Target, a fungal EF-hand protein (possibly one domain of it): MSPTNQPTQEQLDEWKEAFSLYDKKGNSTVSSANLGDLLRGLGQNPTQAEVRELVKSVGGSDRQEVDIDFGTFLTILTRPDGFKPAGSSQEFIQGFQVFDKEGDGFISAGELRYVLTNLGEKLSDEEVDELLKEVEVGKDGRINYVDFVTLVLSN

Starting design, a 91-residue minibinder: SKKERVKSYVEAILEVKRFLAGDDPELRSLESFLEEAVRKLDEGDEEEALKLFVIAKAISDEKLKKSSDLREKMLLRYAMSRIVQIERELQ

Modelled complex:
């Protein structure tokens, strides 16, 4: 059950602005080809199959784009279960299981440090030390999944 | 194939980034993690690729919490959504 049954005016204004970014014709419509991108940009996680069904519901297909007005888009956006709790703890925790080779709910702080210090715009070892101060690192050099997720998501 | 689908999701994130945010240097780290993850996937190291995608999702969420710009928020939400799809493919 989505908490967006009665959106605030601020939400509606934001949704209208987002819609307008995809209105390439300037006529207050968006192409059905962009429906999935727009839904995902507003925080939904439809599967490709779900997007296909939504496109069909407005008369489109993979081969036939149709123009969607804001009223129709708003109905799609606010559909039941459209805004699932996208950042649910369980779904994020499942992503981190790749770090948990032992399957016991802990990940290697050393492996995390390696990734953070060696890839992208790299953190220094001191910056990682600061990040890790807020979590309990066990005697075996491992930290709890939930503490890791909390650390990353809170900062 | 699985590899081709994952690479297409990464390409979609990068295309949406160009559309919404252009060449914003603050998003360079997100791009770097995604590009490195694809390189690991091409090397056959799916486990390492998955770790990089998970970190990219976490970076996106942290930046989203601090963002006040609609285009940036839309890009970051989009990236997170596509990375969830990637995680489903690789797990």
């Amino acid at each position: 059950m989505s908490p967006t049954n009665q959106p605030t005016q601020e939400q509606l204004d934001e949704w209208k602005e987002a819609f307008s970014l995809y209105d390439k014709k300037g006529n207050s419509t968006v192409s059905s080809a962009n429906l999935g991108d727009l839904l995902r940009g507003l925080g939904q996680n439809p599967t490709q199959a779900e997007v296909r069904e939504l496109v069909k519901s407005v008369g489109g297909s993979d081969r036939q784009e149709v123009d969607i007005d804001f009223g129709t888009f708003l109905t799609i956006l606010t559909r039941p279960d459209g805004f699932k709790p996208a950042g649910s703890s369980q779904e994020f925790i499942q992503g981190f299981q790749v770090f948990d080779k032992e399957g016991d709910g802990f990940i290697s702080a050393g492996e995390l440090r390696y990734v953070l210090t060696n890839l992208g715009e790299k953190l220094s070892d001191e910056e990682v030390d600061e990040l890790l101060k807020e979590v309990e690192v066990g005697k075996d050099g491992r930290i709890n999944y939930v503490d890791f997720v909390t650390l990353v998501l809170s900062n | 194939s699985k590899k081709e689908r994952v690479k297409s999701y990464v390409e979609a994130i990068l295309e949406v980034k160009r559309f919404l945010a252009g060449d914003d240097p603050e998003l360079r780290s997100l791009e770097s993690f995604l590009e490195e993850a694809v390189r690991k996937l091409d090397e056959g190291d799916e486990e390492e690729a998955l770790k990089l995608f998970v970190i990219a999702k976490a970076i996106s969420d942290e930046k989203l919490k601090k963002s006040s710009d609609l285009r940036e928020k839309m890009l970051l939400r989009y990236a997170m959504s596509r990375i969830v799809q990637i995680e489903r493919e690789l797990q």

The site was largely helical. The binder's third helix lay against a hydrophobic surface that included target Phe92, Phe96, Val98 and Phe99. Its fourth helix ran from target Glu14, Ala18 and Leu21 past Asp37, Arg40 and Gly41. All structures and binding outcomes here were computed, not measured.

## Variant 1: positions 47 and 82

The binder received aspartate in place of Glu47, which grazed target Val98 and Lys101, and glutamine in place of Arg82, which formed a salt bridge with target Asp37 and lay against Arg40. By the model, this variant was less likely to bind than the starting design. Asp47 only brushed Val98 and Gln82 only brushed Arg40, while binder Tyr9 lost its hydrogen bond to target Gln48. Losing the salt bridge may have outweighed any relief of repulsion from Arg40.

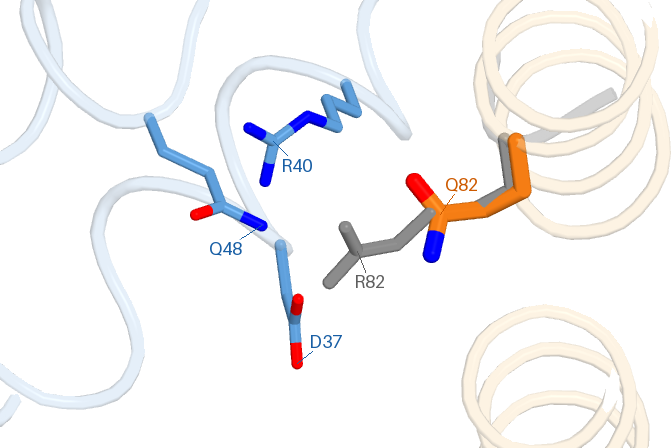
Glutamine in place of Arg82 near target Asp37, Arg40 and Gln48, with the old side chain gray, the new one orange and target residues blue. Dashes in these pictures mark polar contacts in a single prediction; the text follows the consensus of the predictions, so the two can differ.

## Variant 2: positions 19, 70, 71 and 85

Valine in place of Phe19 accompanied phenylalanine in place of Leu70 and tyrosines in place of Arg71 and Gln85. On the target, Phe19 had contacted Tyr22, Leu70 had covered Glu14, Glu17 and Ala18, Arg71 had met Leu21, and Gln85 had skimmed Arg40 and Gln48. Predicted binding became far less likely. The binder could not be placed reliably, so no contacts were available to explain the drop.

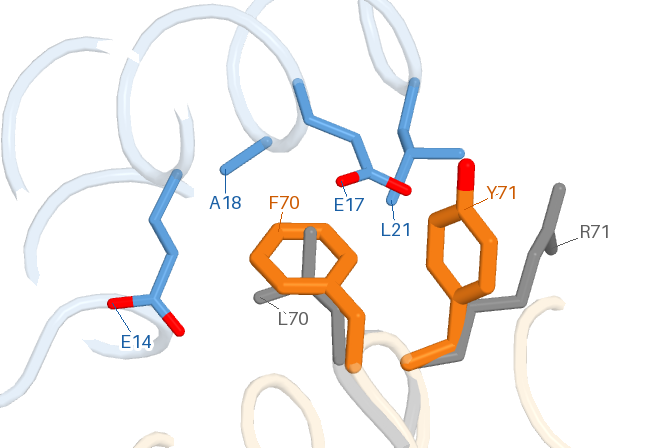
Phenylalanine in place of Leu70 and tyrosine in place of Arg71, overlaid on the earlier pose near target Glu14, Glu17, Ala18 and Leu21.

## Variant 3: position 29

The only mutation was methionine in place of Ser29, a second-helix residue resting against target Glu121. The model judged this variant less likely to bind. Met29 made no consistent contact with the target, suggesting that a long nonpolar chain was poorly suited to this acidic loop position.

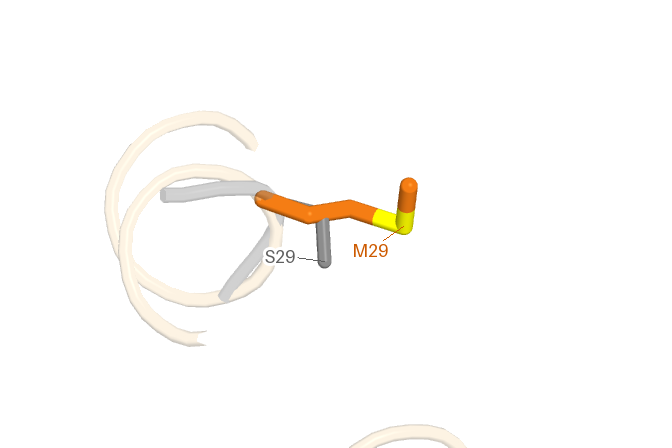
Methionine in place of Ser29, with the old binder overlaid on the new pose and no target residue near enough to draw.

## Variant 4: position 85

Tyrosine in place of Gln85, which lightly touched target Arg40 and Gln48, was now tested alone. Binding was again less likely, by the model. Tyr85 hydrogen-bonded to the backbone of target Asn45 and leaned on Thr47, but binder Tyr9 lost its bond to Gln48. The bulky ring may have disturbed more than it added.

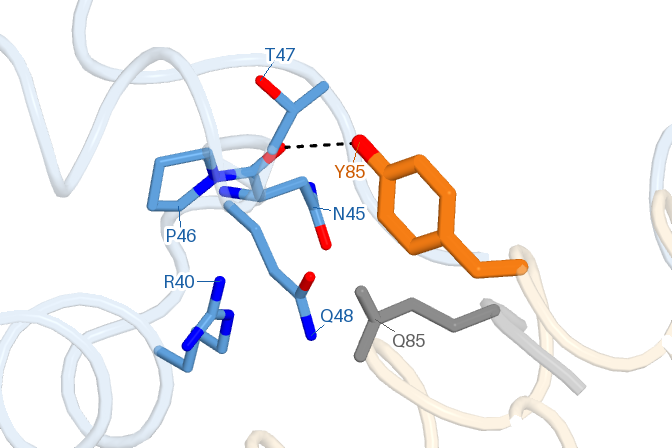
Tyrosine in place of Gln85 beside target Arg40, Asn45, Thr47 and Gln48.

## Variant 5: positions 58 and 77

This variant had leucine in place of Ala58, which scarcely reached target Phe96, and histidine in place of Arg77, which lay along target Gly41, Leu42 and Gly43. It was more likely to bind, by the model, and became the working design. Leu58 packed against Phe92, His77 retained both glycine contacts, and binder Met74 gained contact with target Leu21. Leucine plausibly filled hydrophobic space that alanine had left open, although neither mutation was isolated.

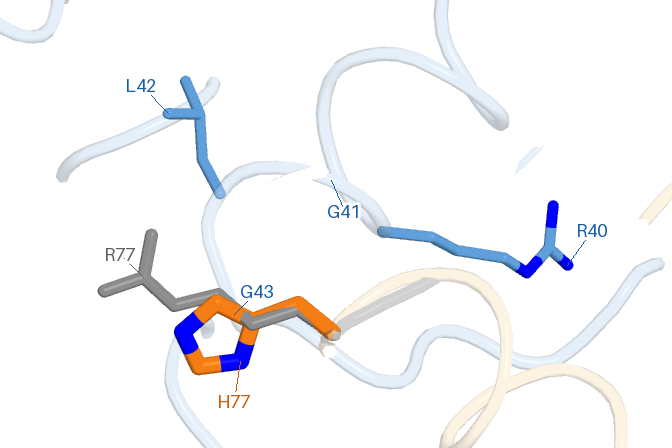
Histidine in place of Arg77 beside target Arg40, Gly41, Leu42 and Gly43.

## Variant 6: positions 19 and 51

Isoleucines were introduced in place of Phe19 and Lys51. Phe19 had touched target Tyr22 and Lys24, while Lys51, though near target Lys101, had lain across Val98 and Phe99 and paired with Glu111. The model rated the variant far less likely to bind than the working design.

Ile19 had no lasting target contact, and Ile51 kept only Phe99. Binder Ser81 gained a hydrogen bond to the backbone of target Gln44, but Val54 and Ile55 came away from Phe99, and Met80 from Phe92. Isoleucine offers neither an aromatic face nor a charged tip, and either loss could have loosened the interface.

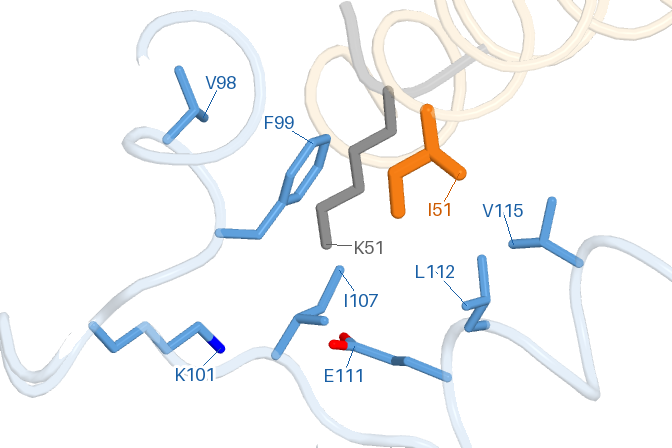
Isoleucine in place of Lys51 near target Val98, Phe99, Lys101 and Glu111.

## Variant 7: positions 50 and 77

Valine in place of Leu50, which sat against target Val98, was combined with threonine in place of His77, which covered target Gly41 and Gly43. The result was much less likely to bind in the model, which found no dependable pose. Both replacements were smaller and beta-branched, and might have shortened the binder's reach or weakened its helices.

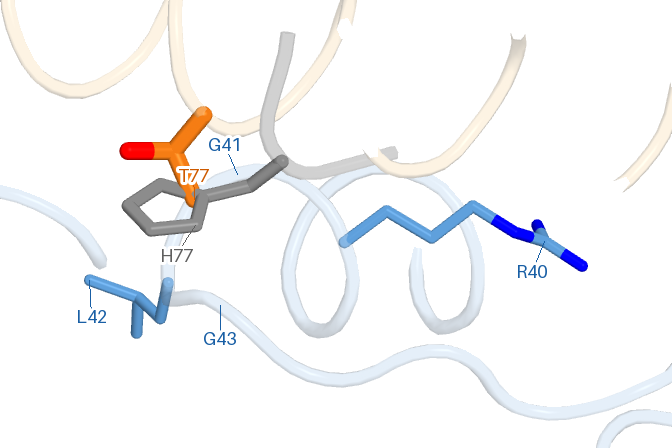
Threonine in place of His77 near target Arg40, Gly41, Leu42 and Gly43.

## Variant 8: positions 19, 50, 55 and 58

The mutations were histidine in place of Phe19, glutamate in place of Leu50, glutamine in place of Ile55 and threonine in place of Leu58. The old residues had contacted, respectively, target Tyr22 and Lys24, Val98, Phe99 and Leu116, and Phe92. By the model, binding was far less likely. The pose was uncertain, but polar groups would be costly to bury against such a hydrophobic surface.

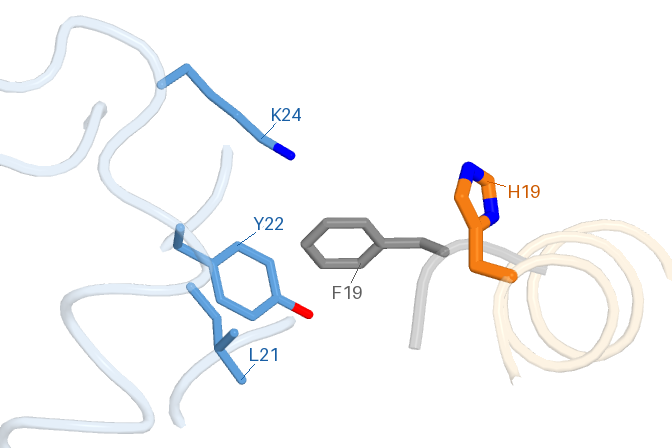
Histidine in place of Phe19, overlaid on the earlier pose near target Leu21, Tyr22 and Lys24.

## Variant 9: positions 19, 54, 71 and 73

This variant carried alanine in place of Phe19, isoleucine in place of Val54, tyrosine in place of Arg71 and glutamine in place of Lys73. On the target, Phe19 had met Tyr22 and Lys24, Val54 had fitted against Gly95, Phe96 and Phe99, Arg71 had touched Leu21, and Lys73 had paired with Glu14. The modelled likelihood of binding fell sharply. No trustworthy complex emerged, and the cause remained unresolved.

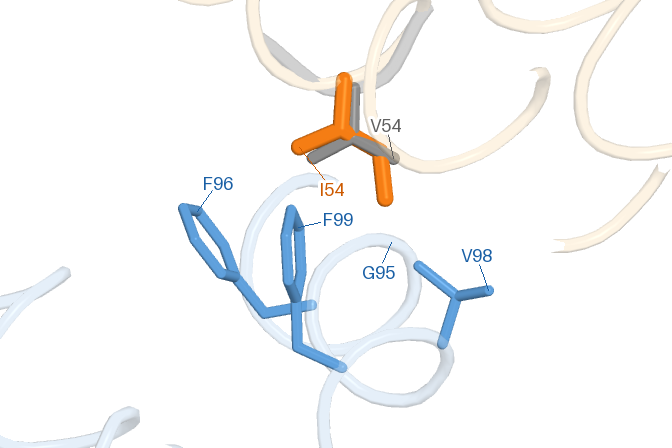
Isoleucine in place of Val54, overlaid on the earlier pose near target Gly95, Phe96, Val98 and Phe99.

## Variant 10: position 58

A single mutation put methionine in place of Leu58, which packed against target Phe92. The variant was about as likely to bind as the working design, by the model, and leucine was retained. Met58 contacted target Leu116, Leu131 and Phe148 instead, suggesting that this hydrophobic pocket could accommodate either chain.

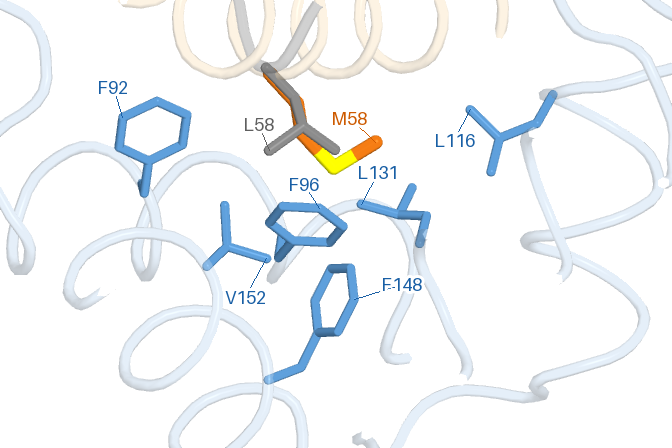
Methionine in place of Leu58 among target Phe92, Phe96, Leu116, Leu131, Phe148 and Val152.

## Variant 11: position 61

Next came tyrosine in place of Asp61, a third-helix residue touching target Phe92. The model found this variant more likely to bind, and it became the working design. Tyr61 kept the Phe92 contact and also reached target Leu153. An aromatic ring probably suited these nonpolar neighbors better than a carboxylate, which prefers water.

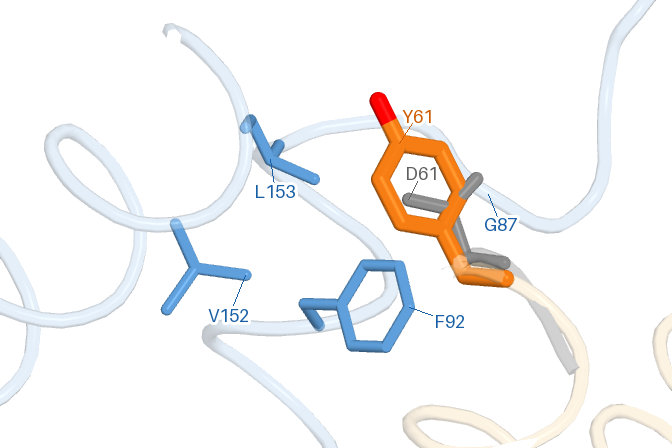
Tyrosine in place of Asp61 near target Gly87, Phe92, Val152 and Leu153.

## Variant 12: positions 33 and 71

Asparagine in place of Phe33, which contacted target Leu119, was paired with histidine in place of Arg71, which contacted target Leu21. Binding was neither clearly more nor less likely in the model, and the working design was kept. Asn33 only grazed Leu119, whereas His71 still met Leu21. Binder Tyr61 gained a hydrogen bond to the backbone of target Leu153, and Lys65 lost contact with target Asn155. Neither original side chain appeared essential, though gains and losses may have cancelled.

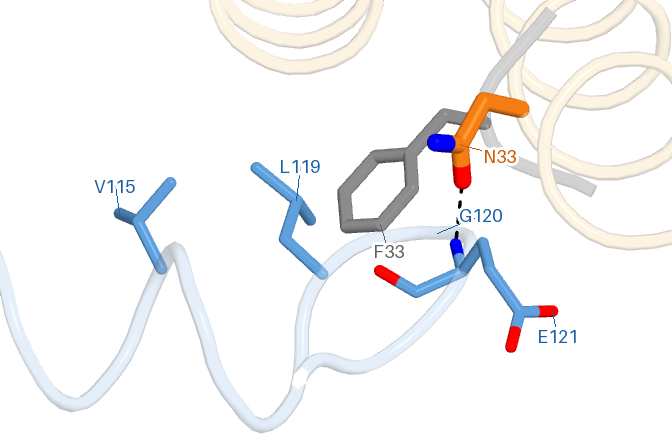
Asparagine in place of Phe33 near target Val115, Leu119, Gly120 and Glu121.

## Variant 13: positions 63, 70, 71 and 87

The binder received arginine in place of Lys63, isoleucine in place of Leu70, methionine in place of Arg71 and tyrosine in place of Glu87. Lys63 had no regular target partner, Leu70 covered target Glu14, Glu17 and Ala18, Arg71 met Leu21, and Glu87 brushed Glu91 and Gly95. This combination was predicted to be less likely to bind.

Arg63 remained unengaged, Met71 kept Leu21 and Tyr87 settled against Gly95, but Ile70 lost Ala18. Binder Met74 also lost Leu21, Tyr9 lost its bond to Gln48, and Lys57 moved its hydrogen bond from the backbone of target Glu91 to that of Ala86. Looser packing along the fourth helix may have contributed.

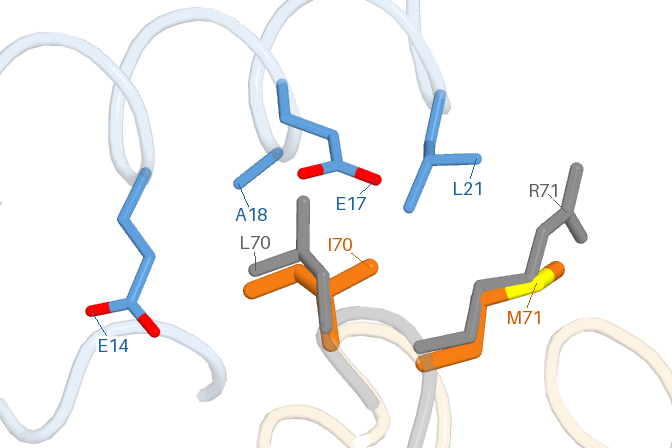
Isoleucine in place of Leu70 and methionine in place of Arg71 near target Glu14, Glu17, Ala18 and Leu21.

## Variant 14: positions 16, 48, 73 and 84

This variant combined glutamate in place of Val16, methionine in place of Glu48, arginine in place of Lys73 and serine in place of Val84. Val16 had skimmed target Asp37, Glu48 had made no persistent contact, Lys73 had paired with target Glu14, and Val84 had rested on Ala86 and Glu91. By the model it was more likely to bind, and all four mutations entered the working design.

Glu16 hydrogen-bonded to target Tyr22 despite the nearby negative charge of Asp37. Met48 packed against Leu119, Ser84 hydrogen-bonded to Glu91, and Arg73 only grazed Glu14 and Gly41. Binder Lys57 exchanged its bond to the Glu91 backbone for a salt bridge with that residue, and both touched Ala86 and bonded to its backbone. Binder Arg88 lost its salt bridge to Glu91, and Phe33 left Leu119. The new polar pairings and nonpolar contact presumably outweighed the losses, but no mutation could be credited alone.

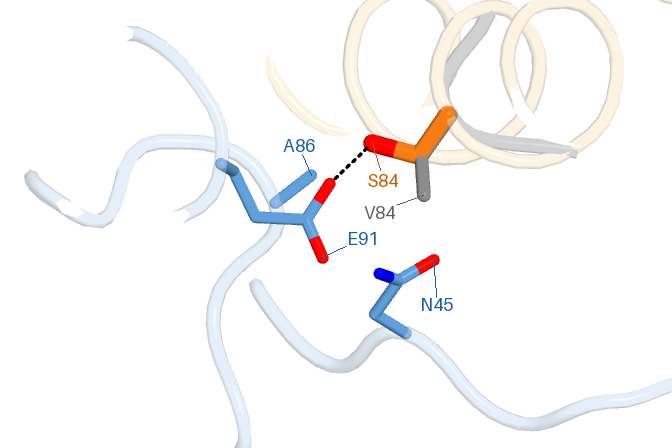
Serine in place of Val84 near target Asn45, Ala86 and Glu91.

## Variant 15: positions 16, 19, 58 and 82

The mutations were aspartate in place of Glu16, isoleucine in place of Phe19, glutamate in place of Leu58 and leucine in place of Arg82. Glu16 and Phe19 had both engaged target Tyr22, Leu58 now lay among Phe92, Phe148 and Val152, and Arg82 had paired with Asp37 beside Arg40. The model considered binding far less likely and gave no reliable pose. A charge in the hydrophobic pocket was one plausible cause, alongside removal of the Phe19 ring and the Arg82 salt bridge.

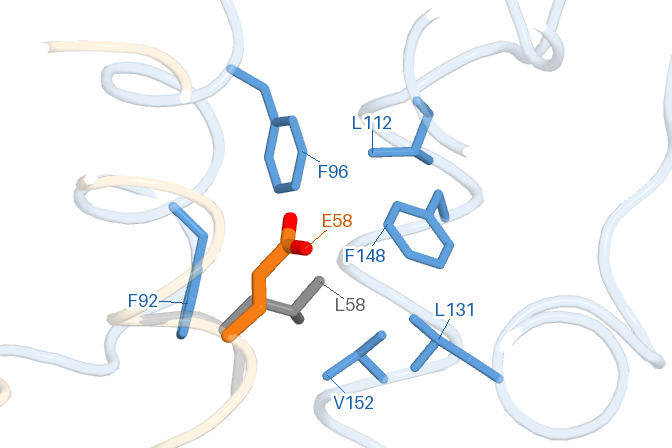
Glutamate in place of Leu58, overlaid on the earlier pose among target Phe92, Phe96, Leu112, Leu131, Phe148 and Val152.

## The resulting design

Variant 14, which also carried the mutations of variants 5 and 11, was the best overall. Its interface was modelled with confidence, and it was predicted to be far more likely to bind than the starting design.

Final sequence: SKKERVKSYVEAILEEKRFLAGDDPELRSLESFLEEAVRKLDEGDEEMALKLFVIAKLISYEKLKKSSDLRERMLLHYAMSRISQIERELQ

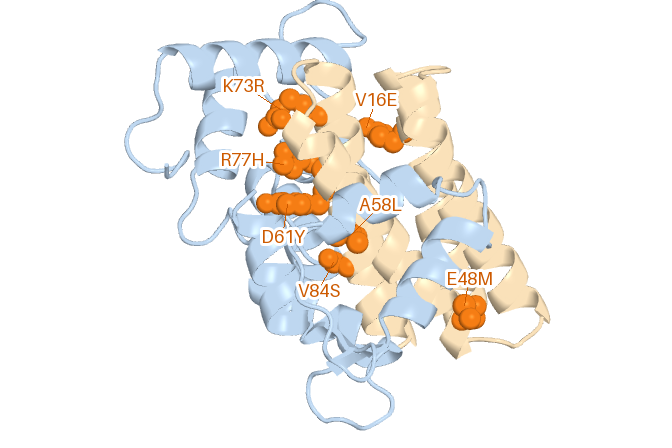
The final complex, with the target pale blue, the binder pale orange and side chains that differ from the start as orange spheres.

The predictions favored a largely hydrophobic third helix, with binder Leu50, Val54 and Ile55 against the target surface from Gly95 to Phe99. Position 58 suited leucine or methionine, in the pocket near target Phe92 and Phe148. The clearest single gain was tyrosine at 61, against Phe92 and Leu153. Along the fourth helix, binder Leu70, Met74 and His77 covered target Ala18, Leu21 and Gly41.

Around this packing, the favored design paired binder Lys51 with target Glu111, Lys57 and Ser84 with Glu91, and Tyr78 and Arg82 with Asp37. Binder Glu16 and Phe19 both engaged target Tyr22. Every variant lacking Phe19 fared far worse, although each carried other mutations.

The predictions argued against methionine at 29 and tyrosine at 85. With less certainty, because the mutations came in groups, they also disfavored polar residues at 50, 55 and 58 and removal of the positive charge at 51 or 82.